# Mutating a minibinder against a Bacteroidales cation efflux protein

The binder covered a surface formed by a helix and the neighbouring β-strands of a cation efflux family protein from Bacteroidales. The target sequence may represent a single domain of that protein.

Target: MVSFFIVKVAIQLFVPSMEELLEKSLPADEERFIVETILQQPGVSDPHNLRTRHIGNYSAIEVHFRMDGSTSLNEAHRATREIEDRLRQKFGNRTFITTHVEPLKPANVPHNNAE

Starting minibinder, 94 residues: MNFKKITEEEFEEILNSFDLEKMTLTSLSPIADGYDYQLLQFVDEDGNEIFFFVKIDKESGDIYFAEGDEETYDEVIENWESEDGEEFFVSIFQ

Predicted starting complex, target first:
Amino acid sequence: MVSFFIVKVAIQLFVPSMEELLEKSLPADEERFIVETILQQPGVSDPHNLRTRHIGNYSAIEVHFRMDGSTSLNEAHRATREIEDRLRQKFGNRTFITTHVEPLKPANVPHNNAE
Amino acid sequence: MNFKKITEEEFEEILNSFDLEKMTLTSLSPIADGYDYQLLQFVDEDGNEIFFFVKIDKESGDIYFAEGDEETYDEVIENWESEDGEEFFVSIFQ
């Protein structure tokens, strides 16, 4: 009678709390948001090795993505900062974000003696 | 670490002496200290790993550069990913 209902409600409240304690990765829709955010950034492609987790009440995001090998470090820095700002708007200002920028494969190089 | 202020031209000159296809750039942006940090890791011609540390003032855009080592690089990465890493990070890069 009443005791079964109380146990059911307790289980429903308890399960979400247990999941937070286990440092699970973020839900699939949030990981999709991260990938989409990165792909919206001009000059950025191929997000990969996405790793997410909760650290207490904060999110931690680690991701690799690529930019053309001719991209200056200053331009790469600006791109990563813009991505981080948008991710922090979604996940909170105390989100831990680690990005690894890698070069794209070189475009076909015209015949010359450089490189 | 002994950061030295450098110009954008000096920074570009440093980077141009290395093969960008063998470099990994890791960006960290602590909230507490007003700098963005970039950790550069690459392998030289002899196979040695080389580590550079850059901090960029979020307001002025001024660039500071330091040469580091693997131990410091590993310590920064390990502590940055912790719940208290931002406070530890700031204490190291004062």
């Amino acid at each position: 009678m009443v005791s079964f209902f109380i146990v059911k409600v307790a289980i429903q409240l308890f399960v979400p709390s247990m999941e937070e304690l286990l440092e699970k990765s973020l839900p699939a829709d949030e990981e999709r948001f991260i990938v989409e955010t990165i792909l919206q950034q001009p000059g950025v492609s191929d997000p990969h090795n996405l790793r997410t987790r909760h650290i207490g009440n904060y999110s931690a995001i680690e991701v690799h993505f690529r930019m053309d090998g001719s991209t200056s470090l200053n331009e790469a820095h600006r791109a990563t900062r813009e991505i981080e700002d948008r991710l922090r708007q979604k996940f909170g200002n105390r989100t831990f974000i680690t990005t690894h920028v890698e070069p794209l494969k070189p475009a076909n190089v015209p015949h010359n003696n450089a490189e | 670490m002994n950061f030295k202020k450098i110009t954008e031209e000096e920074f570009e000159e440093i980077l141009n002496s290395f093969d960008l296809e063998k470099m990994t750039l890791t960006s960290l942006s602590p909230i507490a200290d007003g700098y963005d940090y970039q950790l550069l890791q690459f392998v030289d011609e002899d196979g040695n790993e080389i580590f550079f540390f850059v901090k960029i003032d979020k307001e002025s855009g001024d660039i500071y550069f330091a040469e580091g080592d693997e131990e410091t690089y590993d310590e920064v990465i390990e502590n940055w990913e912790s719940e208290d890493g931002e406070e530890f990070f700031v204490s190291i890069f004062q």

Nothing here was made or assayed; all structures and binding effects are predictions.

In the starting model, the binder's first strand paired with the target strand at T99 and V101, while binder L15, D36 and Q38 met the target helix at L73, R81 and H77, respectively. Each mutant was built on the best binder so far, called the current lead, and compared with it.

## S27D/D36A

Put simply, S27D/D36A was predicted to make the binder stick less tightly. Binder S27 had made a backbone hydrogen bond with target T99, and binder D36 a salt bridge with target R81. The mutant could not be placed reliably on the target. Alanine cannot keep that salt bridge, and aspartate often sits poorly in strands, but either mutation could have been responsible.

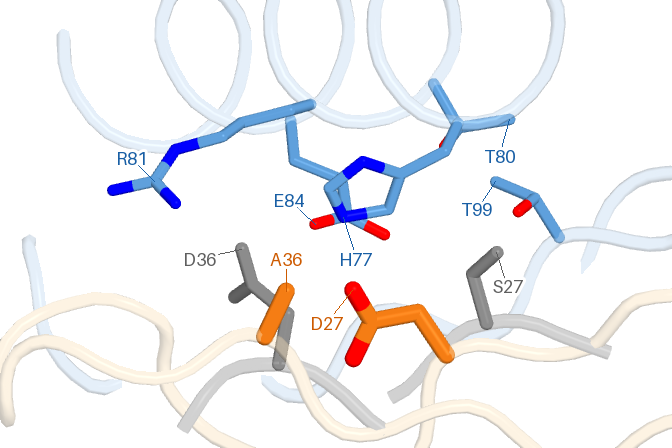
S27D/D36A laid onto the earlier pose near target H77, R81, E84 and T99, with old side chains gray, new ones orange and target residues blue. Here and below, any dashes link polar atoms that lie close in one sampled model; the description keeps to bonds found in a majority of the models.

## I31V

The I31V mutant's predicted binding roughly paralleled that of the current lead. In the first strand, isoleucine had rested against target N93, whereas valine met target Y58 and R94. Binder L20 also gained contacts with target G69 and P103. A slightly smaller branched side chain seemed adequate, but the starting design remained the lead.

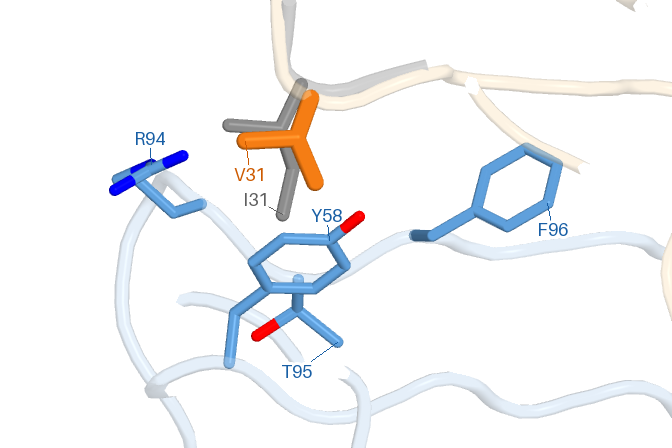
I31V, with the old binder laid onto the new pose, near target Y58, R94 and F96.

## L28D

Relative to the current lead, L28D seemed in the model to disfavor complex formation. Binder L28, in the pairing strand, had only grazed target I97 and T98, and no dependable binding mode emerged with aspartate. A charge in place of leucine may have unsettled the strand itself.

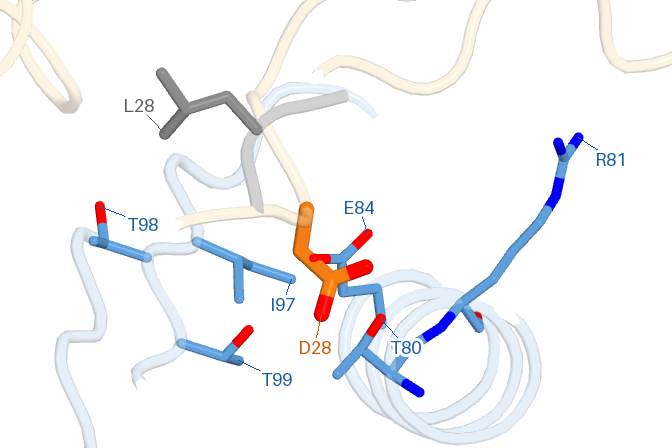
L28D laid onto the earlier pose near target I97, T98 and T99.

## F11I/I31A

Our calculations indicated that F11I/I31A disfavored complex formation. Binder F11, in the first helix, had no consistent target contact, while binder I31 had touched target N93. The mutant's position was uncertain. Both mutations removed hydrophobic bulk, which could have cost internal packing or interface contact; their effects could not be separated.

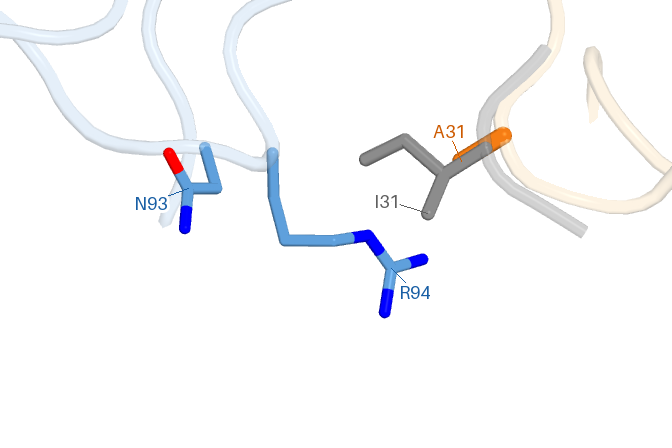
The I31A mutation beside target N93 and R94.

## K58W

The predicted binding verdict on K58W was that it worsened. Binder K58 lay in a loop with no lasting contact to the target, yet the tryptophan mutant had no well-defined docking arrangement. The contacts did not explain this.

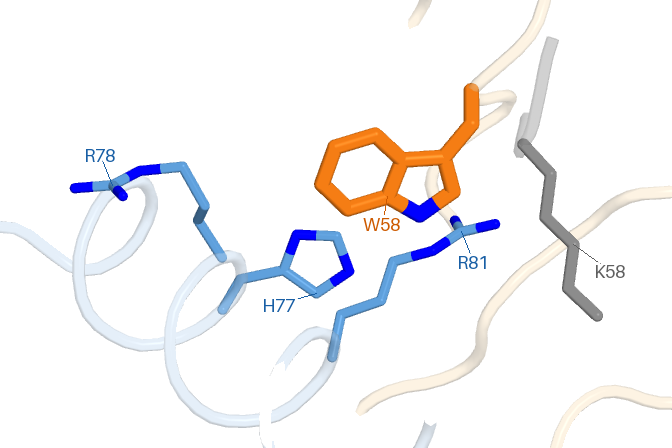
K58W laid onto the earlier pose, with target H77, R78 and R81.

## Q38F

The Q38F mutant was expected to bind more tightly than the current lead. In the binder's second strand, both glutamine and phenylalanine lay against target H77. An aromatic ring plausibly offered the histidine a broader, less polar surface. Elsewhere, binder D19 gained contact with target S70, and binder L20 gained packing and a backbone hydrogen bond with target G69. Q38F was carried forward.

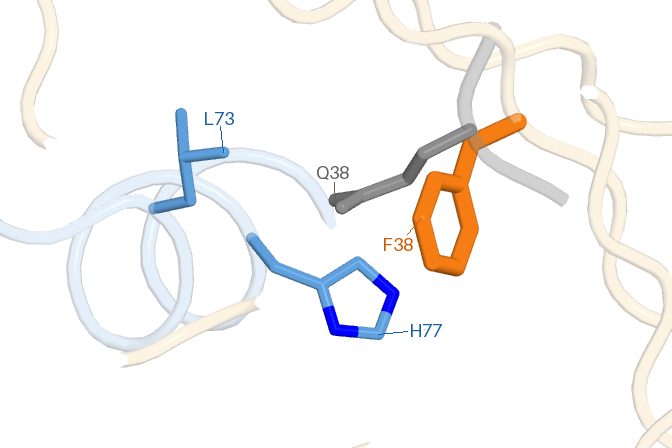
Q38F beside target L73 and H77.

## L20S

L20S was predicted to make the binder stick far less tightly. From its loop, binder L20 had nestled among target M67, G69, A76, V101 and P103, with backbone hydrogen bonds to G69 and T71. With serine, the complex could not be modelled convincingly. A polar hydroxyl may have suited this largely nonpolar patch poorly, with nothing to make up for the lost packing.

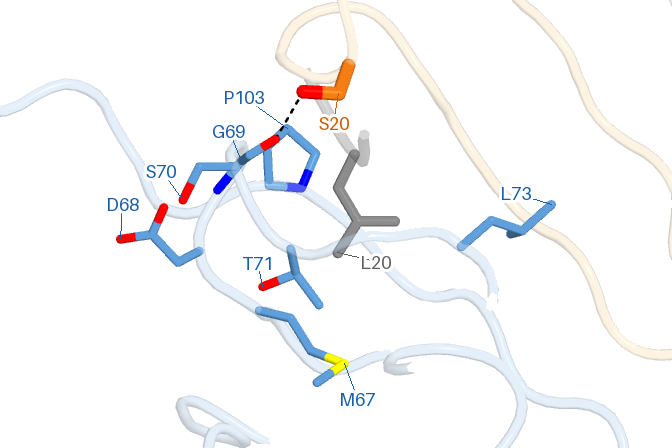
L20S near target M67, G69, T71 and P103.

## D19E

In predicted binding, the D19E mutant underperformed the current lead. Binder D19, in the same loop, had touched target S70; with glutamate, the binder's placement became uncertain. The charge was unchanged, so the extra length may have disturbed the loop, though this light contact offered no clear explanation.

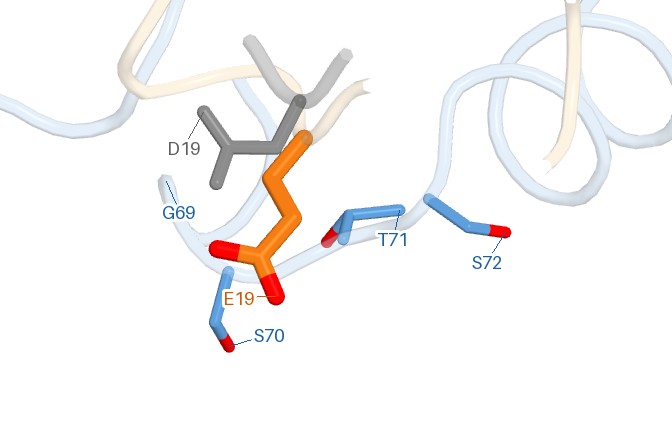
D19E near target G69, S70, T71 and S72.

## P30M

Relative to the current lead, P30M appeared to favor the modelled complex strongly. Proline, in the binder's first strand, had made no regular target contact, whereas methionine lay against target F96. Its flexible, nonpolar side chain suits an aromatic ring, and removing proline may also have regularized the strand.

Binder F11 and L15 gained contact with target H77, and binder E12 with target N74. Binder S27 lost a hydrogen bond to target E84, and binder I31 lost contact with target R94. Q38F/P30M became the lead.

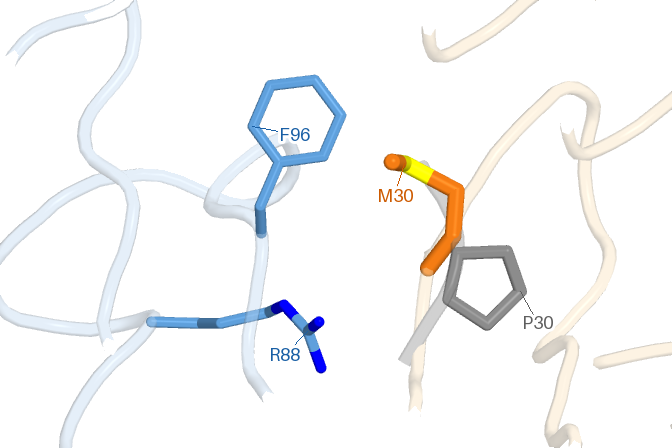
P30M beside target R88 and F96.

## L20A/S27E

Calculations indicated that L20A/S27E favored complex formation. Binder A20 only brushed target G69 and T71, giving up leucine's nonpolar packing and backbone hydrogen bonds. Binder E27 kept serine's backbone bond to target T99 and reached the target helix, adding a hydrogen bond to H77, contact with T80 and a salt bridge with R81, despite the nearby like charge of E84.

Binder L25 and I31 gained contact with target L73 and N93, respectively, while binder E12, N16 and F18 lost interactions along target S72 to N74. Glutamate's new bonds may have offset the loss of leucine, but neither mutation was tried alone. The result did show that a large residue at binder position 20 was dispensable in this setting. Both mutations joined the lead.

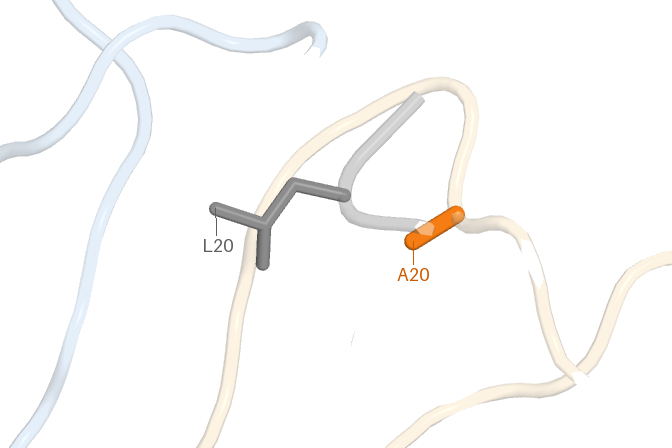
L20A, with the old binder laid onto the new pose and no target residue close enough to be drawn.

## L25G

For L25G, the computed verdict was much worse binding. Binder L25, in the pairing strand, had fitted against target L73, A76, H77 and V101. Glycine retained only the backbone hydrogen bond with V101. Binder E27 lost its salt bridge with target R81, and binder E81 its backbone bond to target R53, although binder N16 regained a bond to target S72. Strand pairing apparently could not compensate for an emptied hydrophobic site.

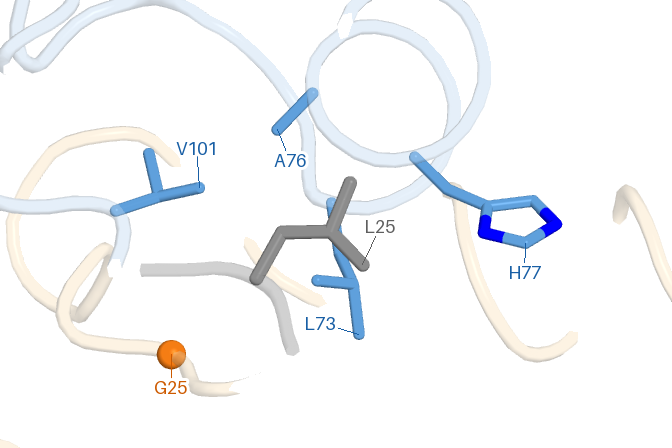
L25G among target L73, A76, H77 and V101.

## S29V

The S29V mutant was expected to bind far less tightly than the current lead. Binder S29, further along that strand, had hydrogen-bonded to target E84 and R88 and paired through its backbone with target I97. Valine yielded no trustworthy complex, perhaps because it brought bulk but no hydroxyl to those charged side chains.

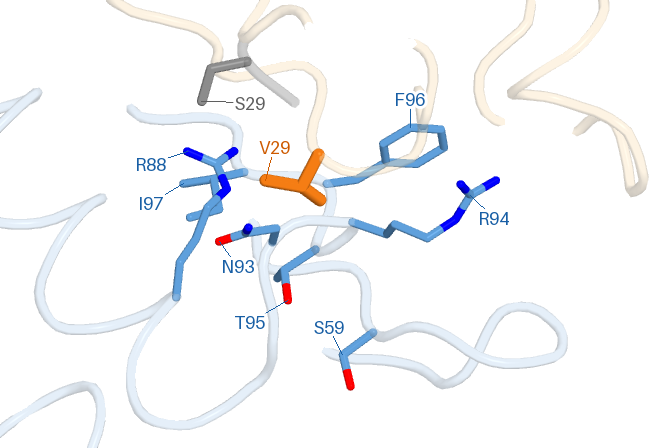
S29V laid onto the earlier pose near target R88, F96 and I97.

## E12R/I31A

E12R/I31A was predicted to loosen the binder's grip greatly. Binder E12, in the first helix, had skimmed target N74 and R78, and binder I31 had leaned on target R88 and N93. The mutant's orientation was unresolved. Arginine could have repelled R78, and alanine could have sacrificed packing. I31A had now appeared in two weaker mutants, but never by itself.

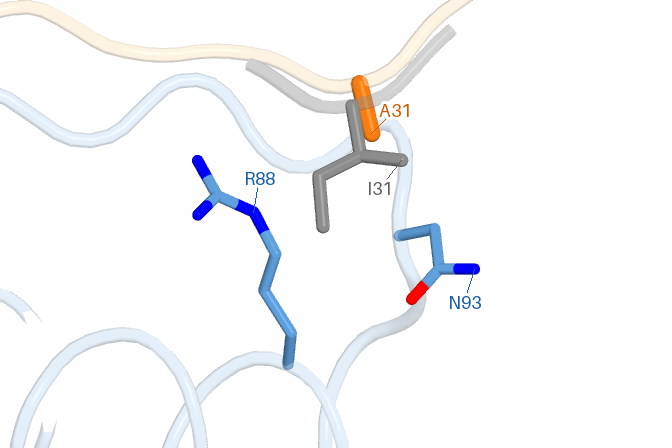
I31A laid onto the earlier pose beside target R88 and N93.

## S29F

The S29F mutant's computed binding fell far below that of the current lead. Phenylalanine could not reproduce the side-chain hydrogen bonding of binder S29 with target E84 and R88, and no credible binding mode was found. Together with S29V, this suggested a need for a small polar residue, though size and polarity were not tested separately.

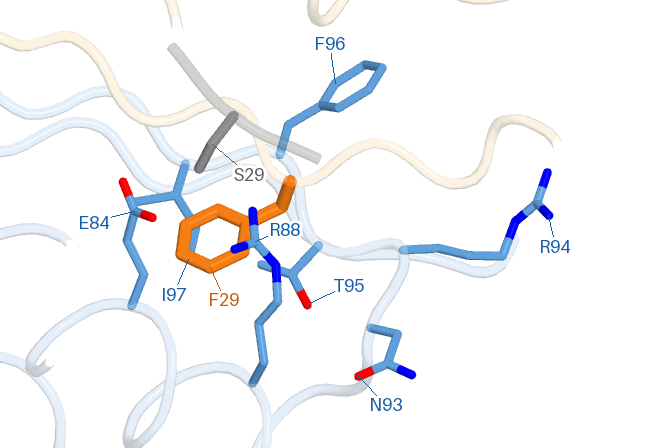
S29F laid onto the earlier pose near target E84, R88 and I97.

## E12V

Relative to the current lead, E12V seemed in the calculations to disfavor complex formation strongly. Binder E12 had made only glancing contact with target N74 and R78, too little to explain why the mutant could not be positioned. Like arginine, valine removed a negative charge near R78; it also tends to suit helices poorly.

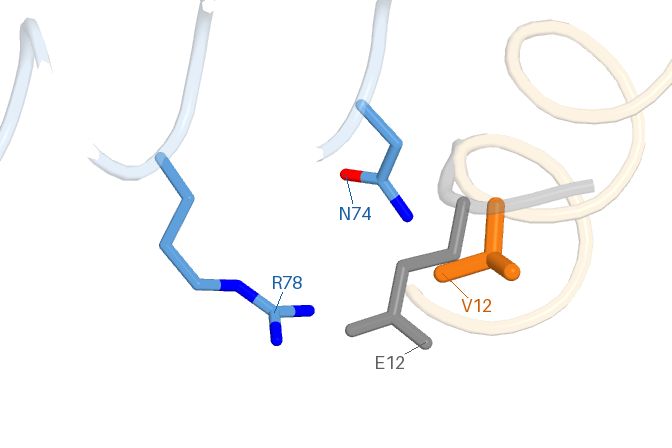
E12V laid onto the earlier pose near target N74 and R78.

## E27L

Our calculations indicated that E27L greatly disfavored complex formation. Leucine could supply neither the hydrogen bond from binder E27 to target H77 nor its salt bridge with target R81, and the mutant lacked a reliable placement. Relief from the like charge of target E84 apparently did not compensate. This supported a role for glutamate's polar contacts.

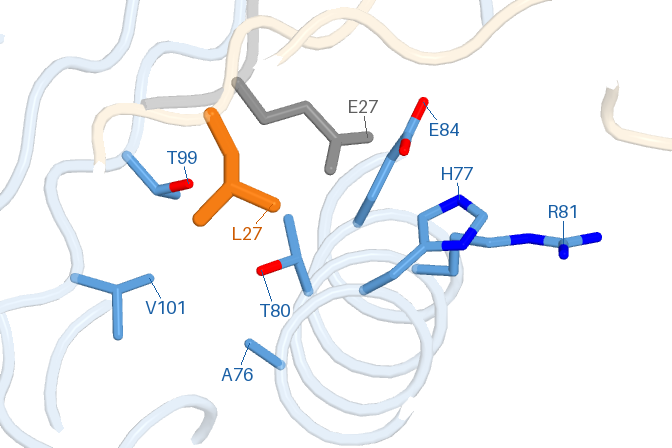
E27L near target H77, T80, R81 and E84.

## The final design

The best design carried L20A/S27E/P30M/Q38F. It was predicted to bind far better than the starting binder, with a confidently modelled interface.

Final sequence: MNFKKITEEEFEEILNSFDAEKMTLTELSMIADGYDYFLLQFVDEDGNEIFFFVKIDKESGDIYFAEGDEETYDEVIENWESEDGEEFFVSIFQ

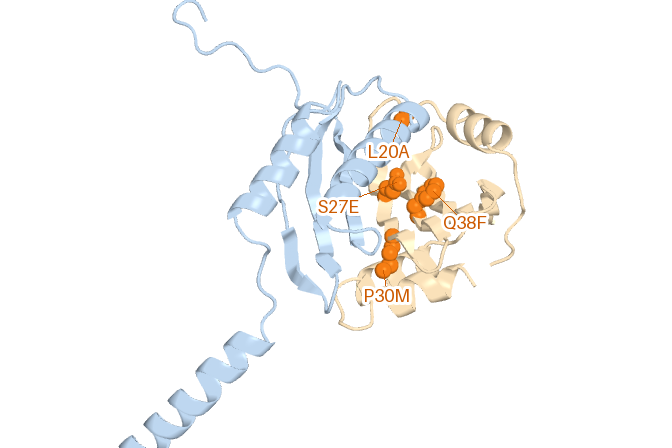
The final complex, with the target pale blue, the binder pale orange and side chains that differ from the start shown as orange spheres.

## What this target wants from a binder

The predictions favored a binder strand paired with target I97, T99 and V101, with side chains matched to each patch along it. Binder position 25 called for a hydrophobe such as leucine against target L73, A76 and V101. Glutamate suited binder position 27, reaching target H77 and R81, and serine suited position 29, between target E84 and R88. At binder position 30, methionine covered target F96, while position 31 accepted isoleucine or valine.

Against the target helix, the models favored an aromatic residue at binder position 38 beside target H77. Binder F11, L15 and L40 also met that histidine, and binder D36 kept its salt bridge with target R81, although their individual contributions were not isolated.

The predictions argued against glycine at binder position 25, aspartate at 28, nonpolar replacements at 27 or 29, and serine at 20, where alanine was tolerated alongside E27. Binder E12, D19 and K58 also seemed best retained, since mutations there weakened predicted binding despite little or no direct contact with the target.